The target was a DUF6948 domain-containing protein.

Target sequence: MEERICINGIEYERVKPVGELPYVIARTYSAGVFAGYLKERNGKEGTLLNARRIWYWDGAASLSQLAMEGTSKPTNCKFPIAVEQVVLTEIVEVLTVTRAGKKSIEEVPVWKK

Starting minibinder sequence: QSEEEDDALIDAAFDRFSDDPAFQRAFNRERNRLIEEGIGGGRDTPEARRRFAEFAQRFAASQ

Structure prediction before any mutation:
Amino acid sequence: MEERICINGIEYERVKPVGELPYVIARTYSAGVFAGYLKERNGKEGTLLNARRIWYWDGAASLSQLAMEGTSKPTNCKFPIAVEQVVLTEIVEVLTVTRAGKKSIEEVPVWKK
Amino acid sequence: QSEEEDDALIDAAFDRFSDDPAFQRAFNRERNRLIEEGIGGGRDTPEARRRFAEFAQRFAASQ
Repeated sequence: MEERICINGIEYERVKPVGELPYVIARTYSAGVFAGYLKERNGKEGTLLNARRIWYWDGAASLSQLAMEGTSKPTNCKFPIAVEQVVLTEIVEVLTVTRAGKKSIEEVPVWKK
Repeated sequence: QSEEEDDALIDAAFDRFSDDPAFQRAFNRERNRLIEEGIGGGRDTPEARRRFAEFAQRFAASQ
């Protein structure tokens, strides 16, 4: 079933969907680690959508394990609220996240003071 | 030192310094160093947890 949108009281059908962006973990030299949808990358620069900062994680021995399996201790992680977009300028690595990893990361409670 | 004590030091540092850009940069650099040293960079291993706790103490002492 095609998705419909309404503009000024007139319904339209979406002509075609935008391709799915990969969900990744991006580690930077000094700005931190983020999980989100990779919109664009050019050299060390990149843009992530719906990005969560990974301040402190537990329940995974490495970012690789976090990307592939998620965390076994979600309440002991410190992941602030997601932001719509973050632009990163010092990316040192990008890891593709599995469906299981994404589900786990998204379910970590919001860390706030 | 026990893992609980190490976590408490880490948690205290985040409680106190999480909004400080200097802490943010220093913590992220320490994580990168652990990864480069082959310790894994995760905070679930005893060695990584202790290293982060030691970092937290050094940062706090420098304030």

All structures and outcomes described here were predicted by computation, and none was measured in an experiment.

The F14R/R25D variant was predicted to bind far less tightly than the starting design, which served as the reference. Binder Phe14, in helix 1, had rested against target Trp55, Tyr56, Lys78 and Trp111, whereas binder Arg25 only grazed target Ser30. The variant could not be placed reliably on the target. Putting a charge in a largely aromatic patch was the likelier cause, although the substitutions were not separated.

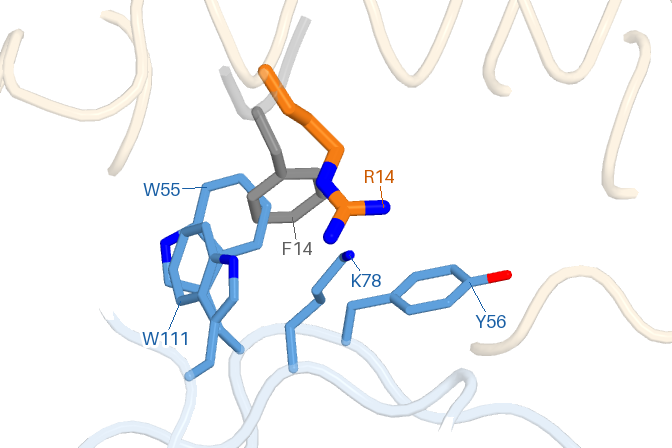
F14R is shown with the old side chain in gray, the new one in orange, and target Trp55, Tyr56, Lys78 and Trp111 in blue. The close-ups each come from a single predicted structure, whose polar contacts are dashed; the text follows the consensus of the predictions, so the two can differ.

It seemed from the model that G41N/R43E bound less strongly than the reference. In the binder's loop, Asn41 moved against target Trp57, and Glu43 formed a salt bridge with target Lys73 and a backbone hydrogen bond to target Asp58. However, the arginine's packing on target Tyr56 was lost, and the new carboxylate lay near that of Asp58. These costs may have outweighed the gains.

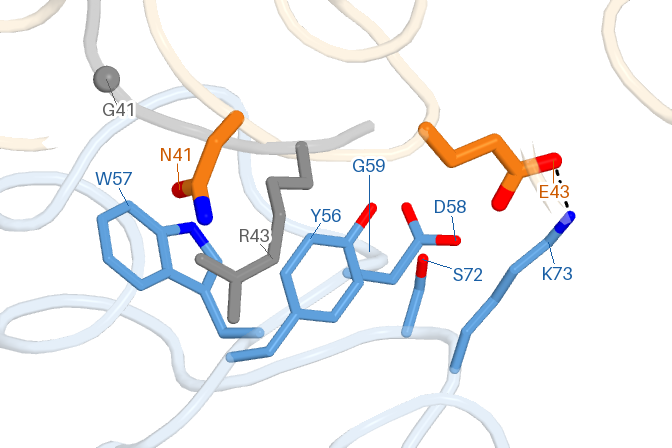
R43E and G41N are shown near target Tyr56, Trp57, Asp58 and Lys73, with the old binder laid onto the new pose.

D11Q/R31M, when placed in the reference, shifted predicted binding unfavorably. In binder helix 1, Gln11 reduced a salt bridge with target Lys78 to a hydrogen bond. In helix 2, Met31 still met target Trp57, but lost the arginine's contact with target Val33 and its hydrogen bond to the backbone of target Trp55. Either substitution could have been responsible.

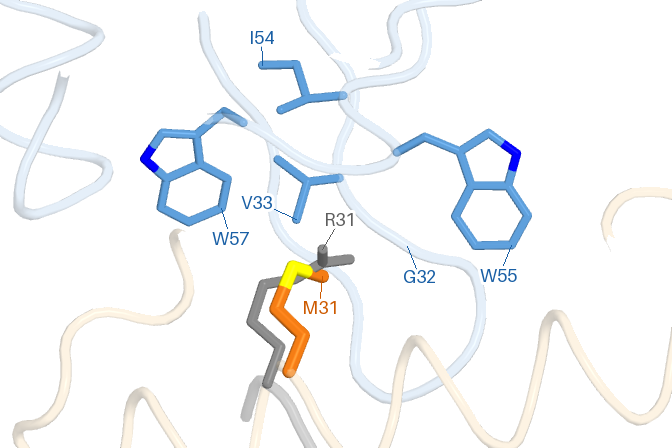
R31M is shown with target Val33, Trp55 and Trp57.

Against the target, D7N/A8R/A22E was computed to perform on par with the reference, which was retained. Binder positions 8 and 22 made no lasting target contact before or after. Asn7, in helix 1, gave up the aspartate's hydrogen bond to target Tyr56, which suggested that this bond was dispensable.

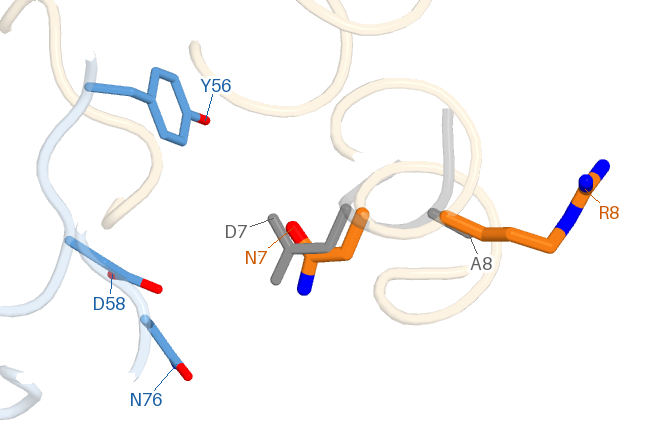
D7N and A8R are shown with target Tyr56, Asp58 and Asn76.

The G40T/T45N variant was classed as neutral for predicted affinity and was not kept. In the binder's loop, Thr40 gained a hydrogen bond to the backbone of target Ala61, while position 45 stayed unengaged. Binder Arg31 and Asn32 lost bonds to the backbone of target Trp55 and Thr28, so gains and losses may have cancelled.

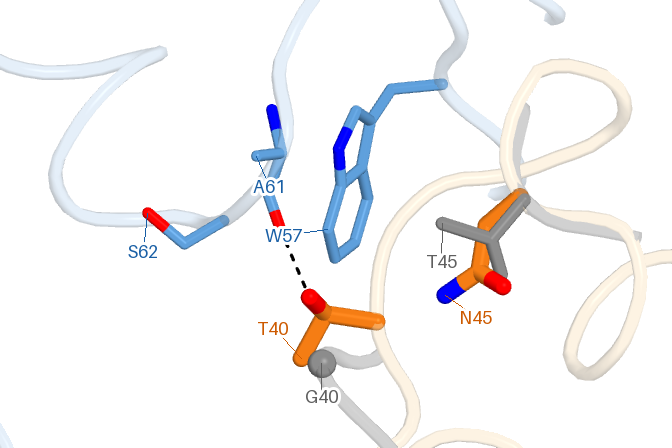
G40T and T45N are shown near target Trp57, Ala61 and Ser62, with the old binder laid onto the new pose.

Taken as a pair, I10T/R25L was expected to bind more tightly than the reference. The smaller, more polar Thr10 of binder helix 1 lay against target Tyr56, as isoleucine had. In helix 2, Leu25 settled against target Ser30, which arginine had only brushed, perhaps because a compact, uncharged side chain fitted there more easily. Both substitutions entered the new reference.

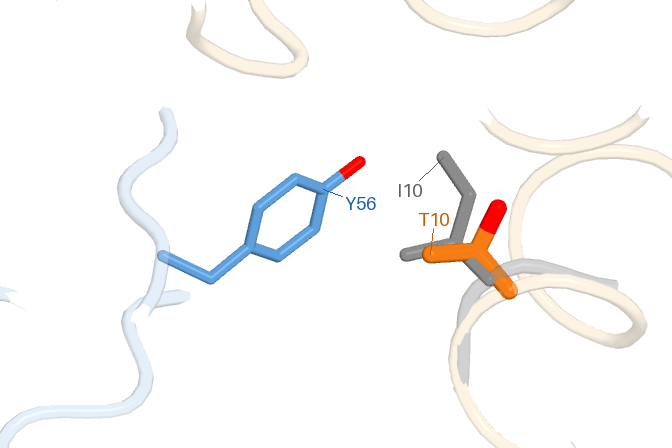
I10T is shown beside target Tyr56.

D15G/N28H/G41Y appeared in the prediction to bind far less strongly than the reference, and no dependable complex emerged. Binder Asn28, in helix 2, had fitted against target Ser30 and Gly32 and bonded to the Ser30 backbone, where a histidine ring may have been too bulky. Glycine could also have loosened binder helix 1, and tyrosine could have constrained the loop at position 41.

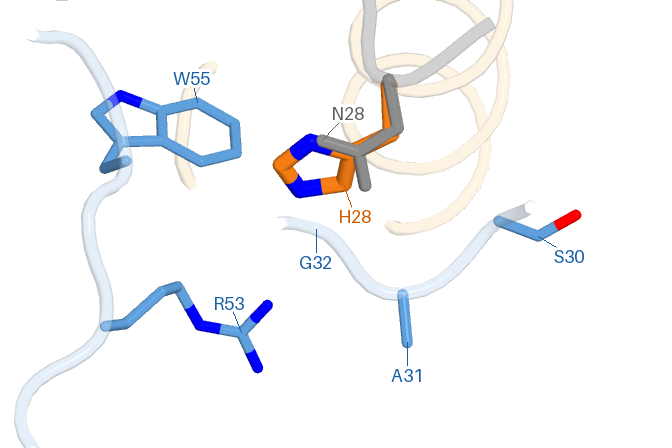
N28H is shown with target Ser30, Ala31, Gly32 and Trp55.

Introducing N32G/G40L/G42F shifted modelled binding very unfavorably and left the binder's placement uncertain. Gly32, in binder helix 2, had no side chain to replace the asparagine's hydrogen bonds to target Arg27 and the backbone of target Thr28 and Tyr29. The binder's loop also exchanged glycines for large side chains, which may have prevented a turn it needed.

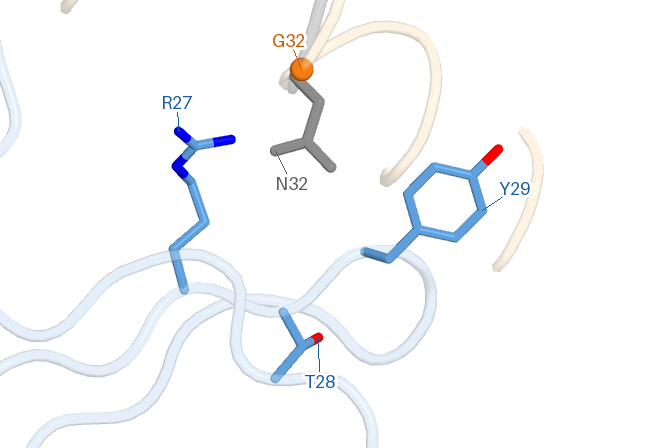
N32G is shown near target Arg27, Thr28 and Tyr29, with the variant laid onto the earlier design's pose.

D11Q/S18F was predicted to perform far worse than the reference. Binder Gln11 again traded the salt bridge with target Lys78 for hydrogen bonding. In the loop after helix 1, Phe18 leaned on target Lys113 but lost the serine's hydrogen bond to it and its contact with target Trp111. Binder Asp19 also lost its salt bridge to Lys113, so weaker pairing with both lysines was a plausible cause.

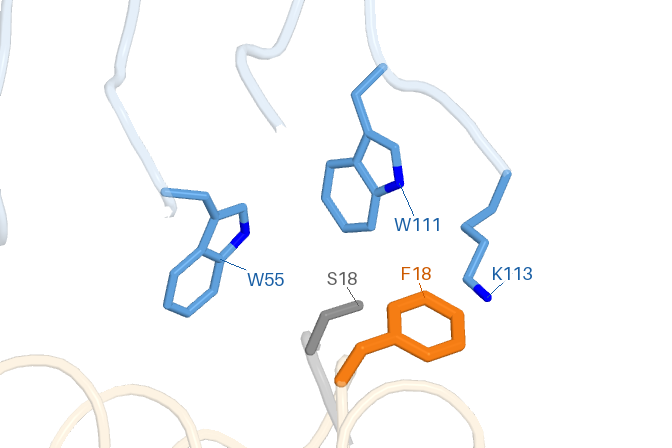
S18F is shown with target Trp55, Trp111 and Lys113.

The prediction classed F23I/D44M as strongly affinity-reducing. In binder helix 2, Ile23 lost the phenylalanine's faint contact with target Trp55, while Met44 in the loop lay along target Gly59, Ala60 and Ala61. These modest contact changes did not explain so large a decline.

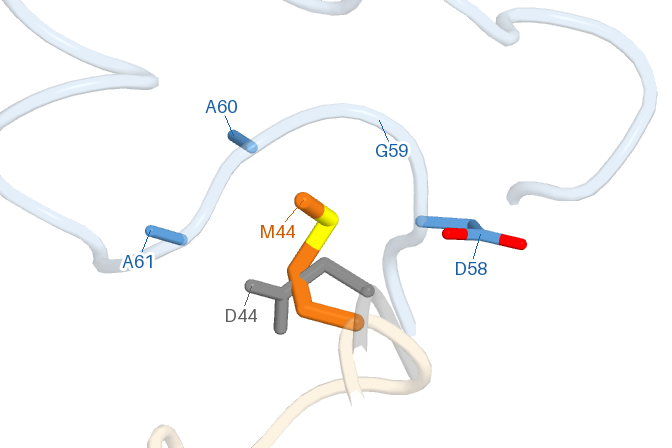
D44M is shown with target Asp58, Gly59, Ala60 and Ala61.

Taken together, Q24M/R43E/F52M gave a variant expected to bind far less tightly than the reference. Binder Met24 preserved packing on target Trp55. Glu43, however, only skimmed the target's loop, where arginine had lain against Tyr56 and Asp58 and paired backbones with Trp57. In binder helix 3, Met52 lost the phenylalanine's contact with target Tyr56. Uncovering that tyrosine probably contributed.

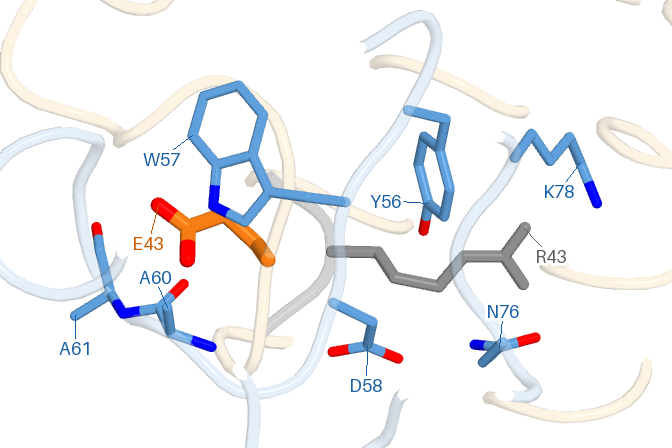
R43E is shown with target Tyr56, Trp57, Asp58 and Ala60.

It seemed from the model that D6Q/R31P/N32S bound more strongly than the reference. Binder position 6 stayed out of contact. In helix 2, Pro31 rested on target Trp57 without the arginine's bond to the Trp55 backbone, and Ser32 kept hydrogen bonds to target Arg27 and the Thr28 backbone. Binder Asn28 shifted from target Ser30 and Gly32 to Ala31 and Trp55. Proline often bends a helix and may have reseated this one. All three substitutions were carried forward.

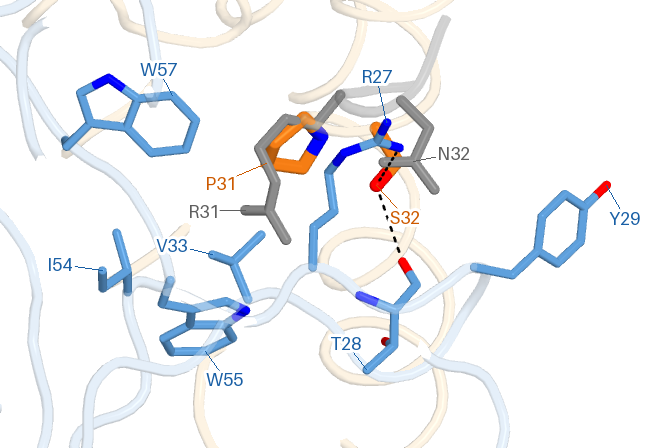
N32S and R31P are shown with target Arg27, Thr28, Tyr29, Trp55 and Trp57.

T10I/D15E, when placed in this reference, shifted predicted binding sharply for the worse. Both positions in binder helix 1 kept their contacts, Ile10 with target Tyr56 and the Glu15 backbone with target Lys113. Farther away, binder Arg29 released target Tyr29 and binder Thr45 released target Ala61. The result fitted a preference for threonine at position 10, but the local contacts offered no reason.

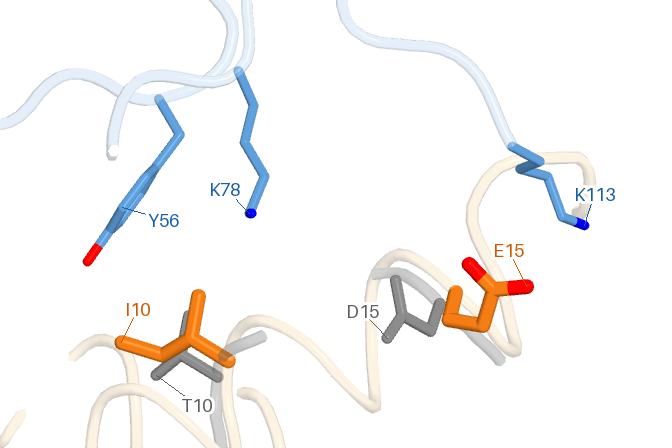
T10I and D15E are shown with target Tyr56, Lys78 and Lys113.

Against the target, D44Q/F52V was computed to fare far worse than the reference. Binder Gln44 removed a negative charge near target Asp58, ordinarily a relief, but neighboring Arg43 lost its backbone pairing with target Trp57. Binder Val52 still reached target Tyr56, although a small, branched side chain may have been a poor replacement for an aromatic ring in helix 3.

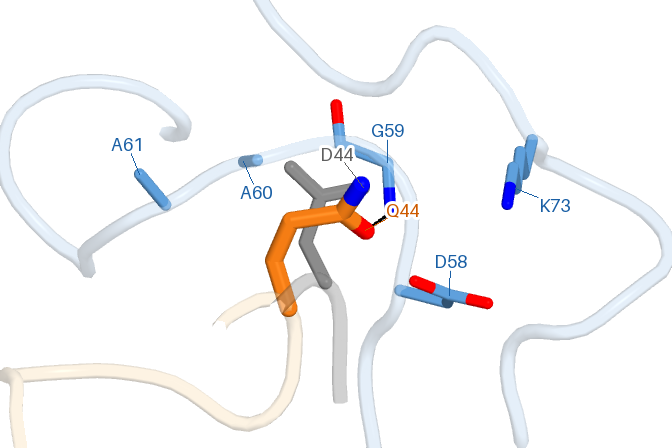
D44Q is shown with target Asp58, Gly59, Ala60 and Ala61.

E36F/G40D was classed as greatly reducing predicted affinity. In binder helix 2, Phe36 found no steady partner where glutamate had lightly touched target Arg27 and Tyr29, while Asp40 in the loop met target Ser62. Binder Arg29 and Ile35 lost their hold on target Tyr29 and Leu63, respectively, suggesting that this end of the helix was less well seated.

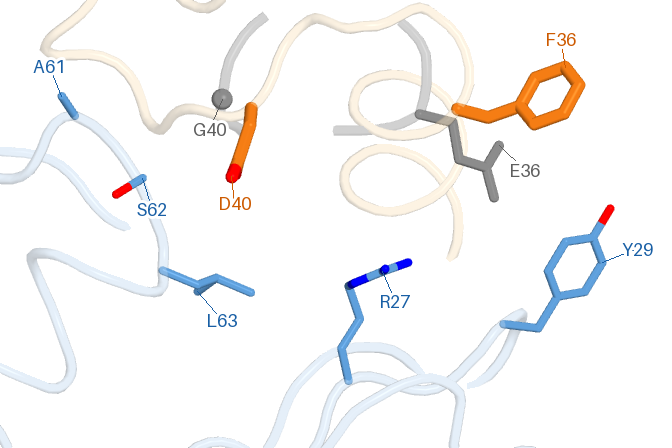
G40D and E36F are shown with target Arg27, Tyr29, Ser62 and Leu63.

The E36D/F52I variant was expected to bind far less tightly than the reference. Binder Asp36 gained a salt bridge with target Arg27, and Ile52 still touched target Tyr56. However, binder Phe27 drew away from that tyrosine, and hydrogen bonds to target Lys113 and the Tyr29 backbone disappeared. As with methionine and valine, a nonaromatic residue at binder position 52 accompanied a large decline.

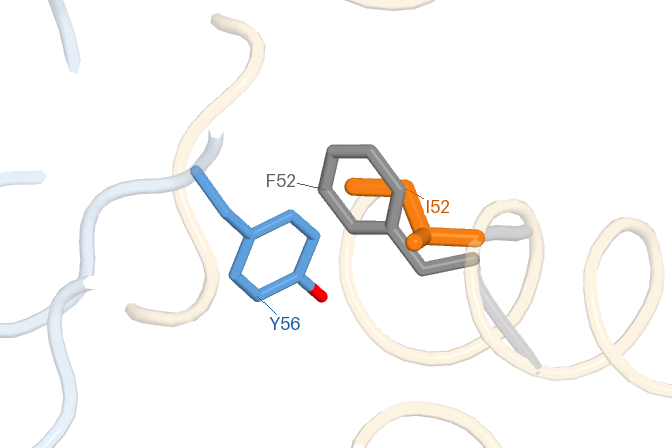
F52I is shown beside target Tyr56.

F17Y/F27Y/E36D appeared in the model to bind less strongly than the reference. Binder Tyr17 remained unengaged, Asp36 again paired with target Arg27, and Tyr27 in helix 2 donated a hydrogen bond to the backbone of target Trp55. The new polar contacts may not have repaid the lost packing, since binder positions 14, 24 and 27 parted from target Trp111, Trp55 and Tyr56, respectively.

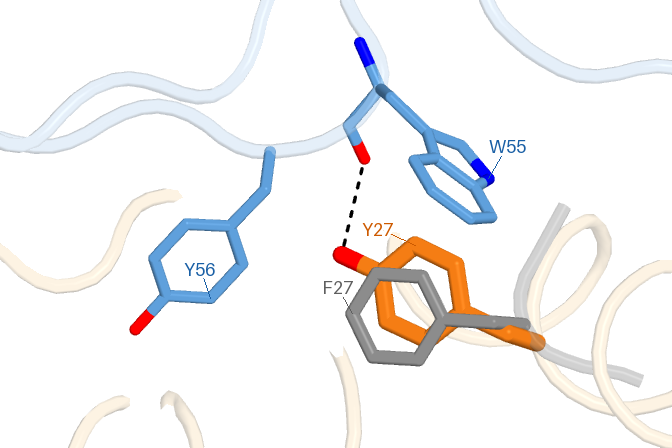
F27Y is shown with target Trp55 and Tyr56.

Placing D15E/F27Y/P31Q in the reference moved computed binding in an unfavorable direction. Binder Glu15 kept its backbone bond to target Lys113, and Tyr27 added the bond to the target's Trp55 backbone while retaining its packing. Binder Gln31, however, only brushed target Trp57, and nearby Arg29 and Ser32 lost bonds to the backbone of target Tyr29 and Thr28. Removing the proline may have undone the seating of helix 2.

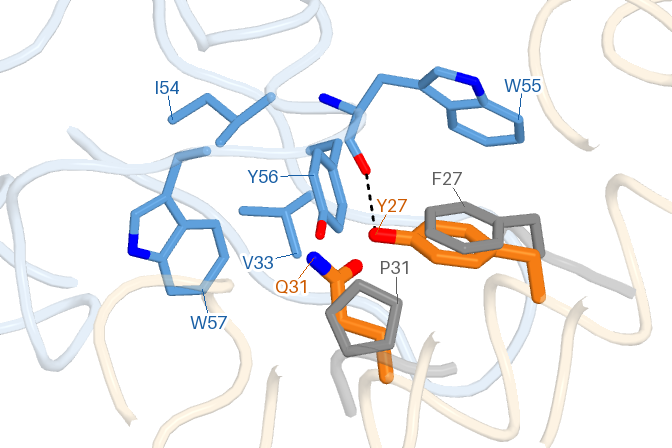
F27Y and P31Q are shown with target Val33, Trp55, Tyr56 and Trp57.

Against the target, F27Y/F52Y was predicted to perform better than the reference, and both substitutions were kept. Binder Tyr27 again packed against target Trp55 and bonded to its backbone, while Tyr52 kept an aromatic ring against target Tyr56. Because F27Y had also appeared in two poorer variants, the gain could have come from Tyr52, from the pair, or from a benefit of Tyr27 that its earlier companions had masked.

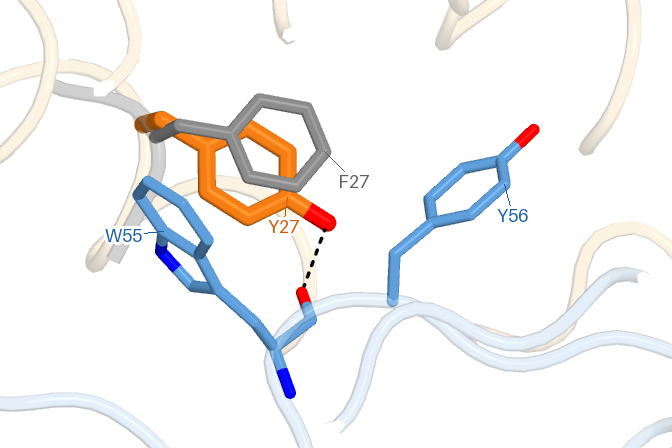
F27Y is shown beside target Trp55 and Tyr56.

This variant was the best design overall. It differed from the start by D6Q/I10T/R25L/F27Y/R31P/N32S/F52Y and was predicted to bind far better.

Final sequence: QSEEEQDALTDAAFDRFSDDPAFQLAYNREPSRLIEEGIGGGRDTPEARRRYAEFAQRFAASQ

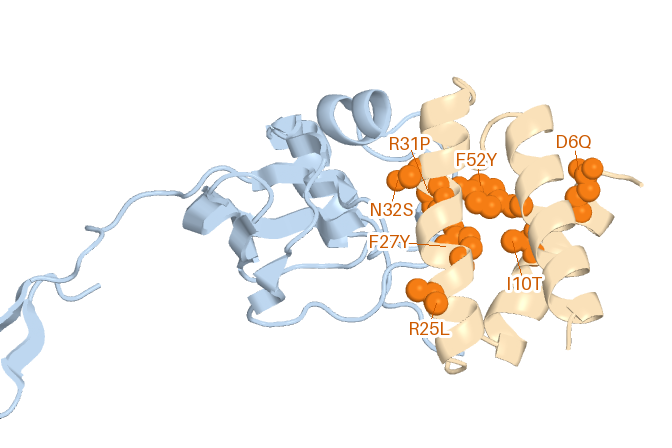
The whole final complex is shown with the target in pale blue, the binder in pale orange, and the side chains that differ from the start as orange spheres.

The predictions favored a binder that covered the target's aromatic loop of Trp55, Tyr56 and Trp57. Binder Phe14, Tyr27 and Tyr52 supplied rings for this purpose, supported by Phe23, Gln24 and the compact Thr10 and Pro31. Around that center, the favored design paired acidic binder residues at 11 and 19 with target Lys78 and Lys113, and used small polar side chains at 18, 28 and 32 to bond with target Lys113, Trp55 and Arg27. It also kept a glycine-rich loop, from which binder Arg43 reached target Tyr56, Trp57 and Asp58.

The predictions disfavored binders with a charge at 14, a nonaromatic residue at 52, glutamate at 43, loss of the acid at 11 or 44, or bulky residues at 18 and 40 to 42. Each of these preferences was inferred from substitutions made in combination. A new salt bridge or hydrogen bond often failed to improve modelled binding when packing around the target's aromatic loop was lost at the same time.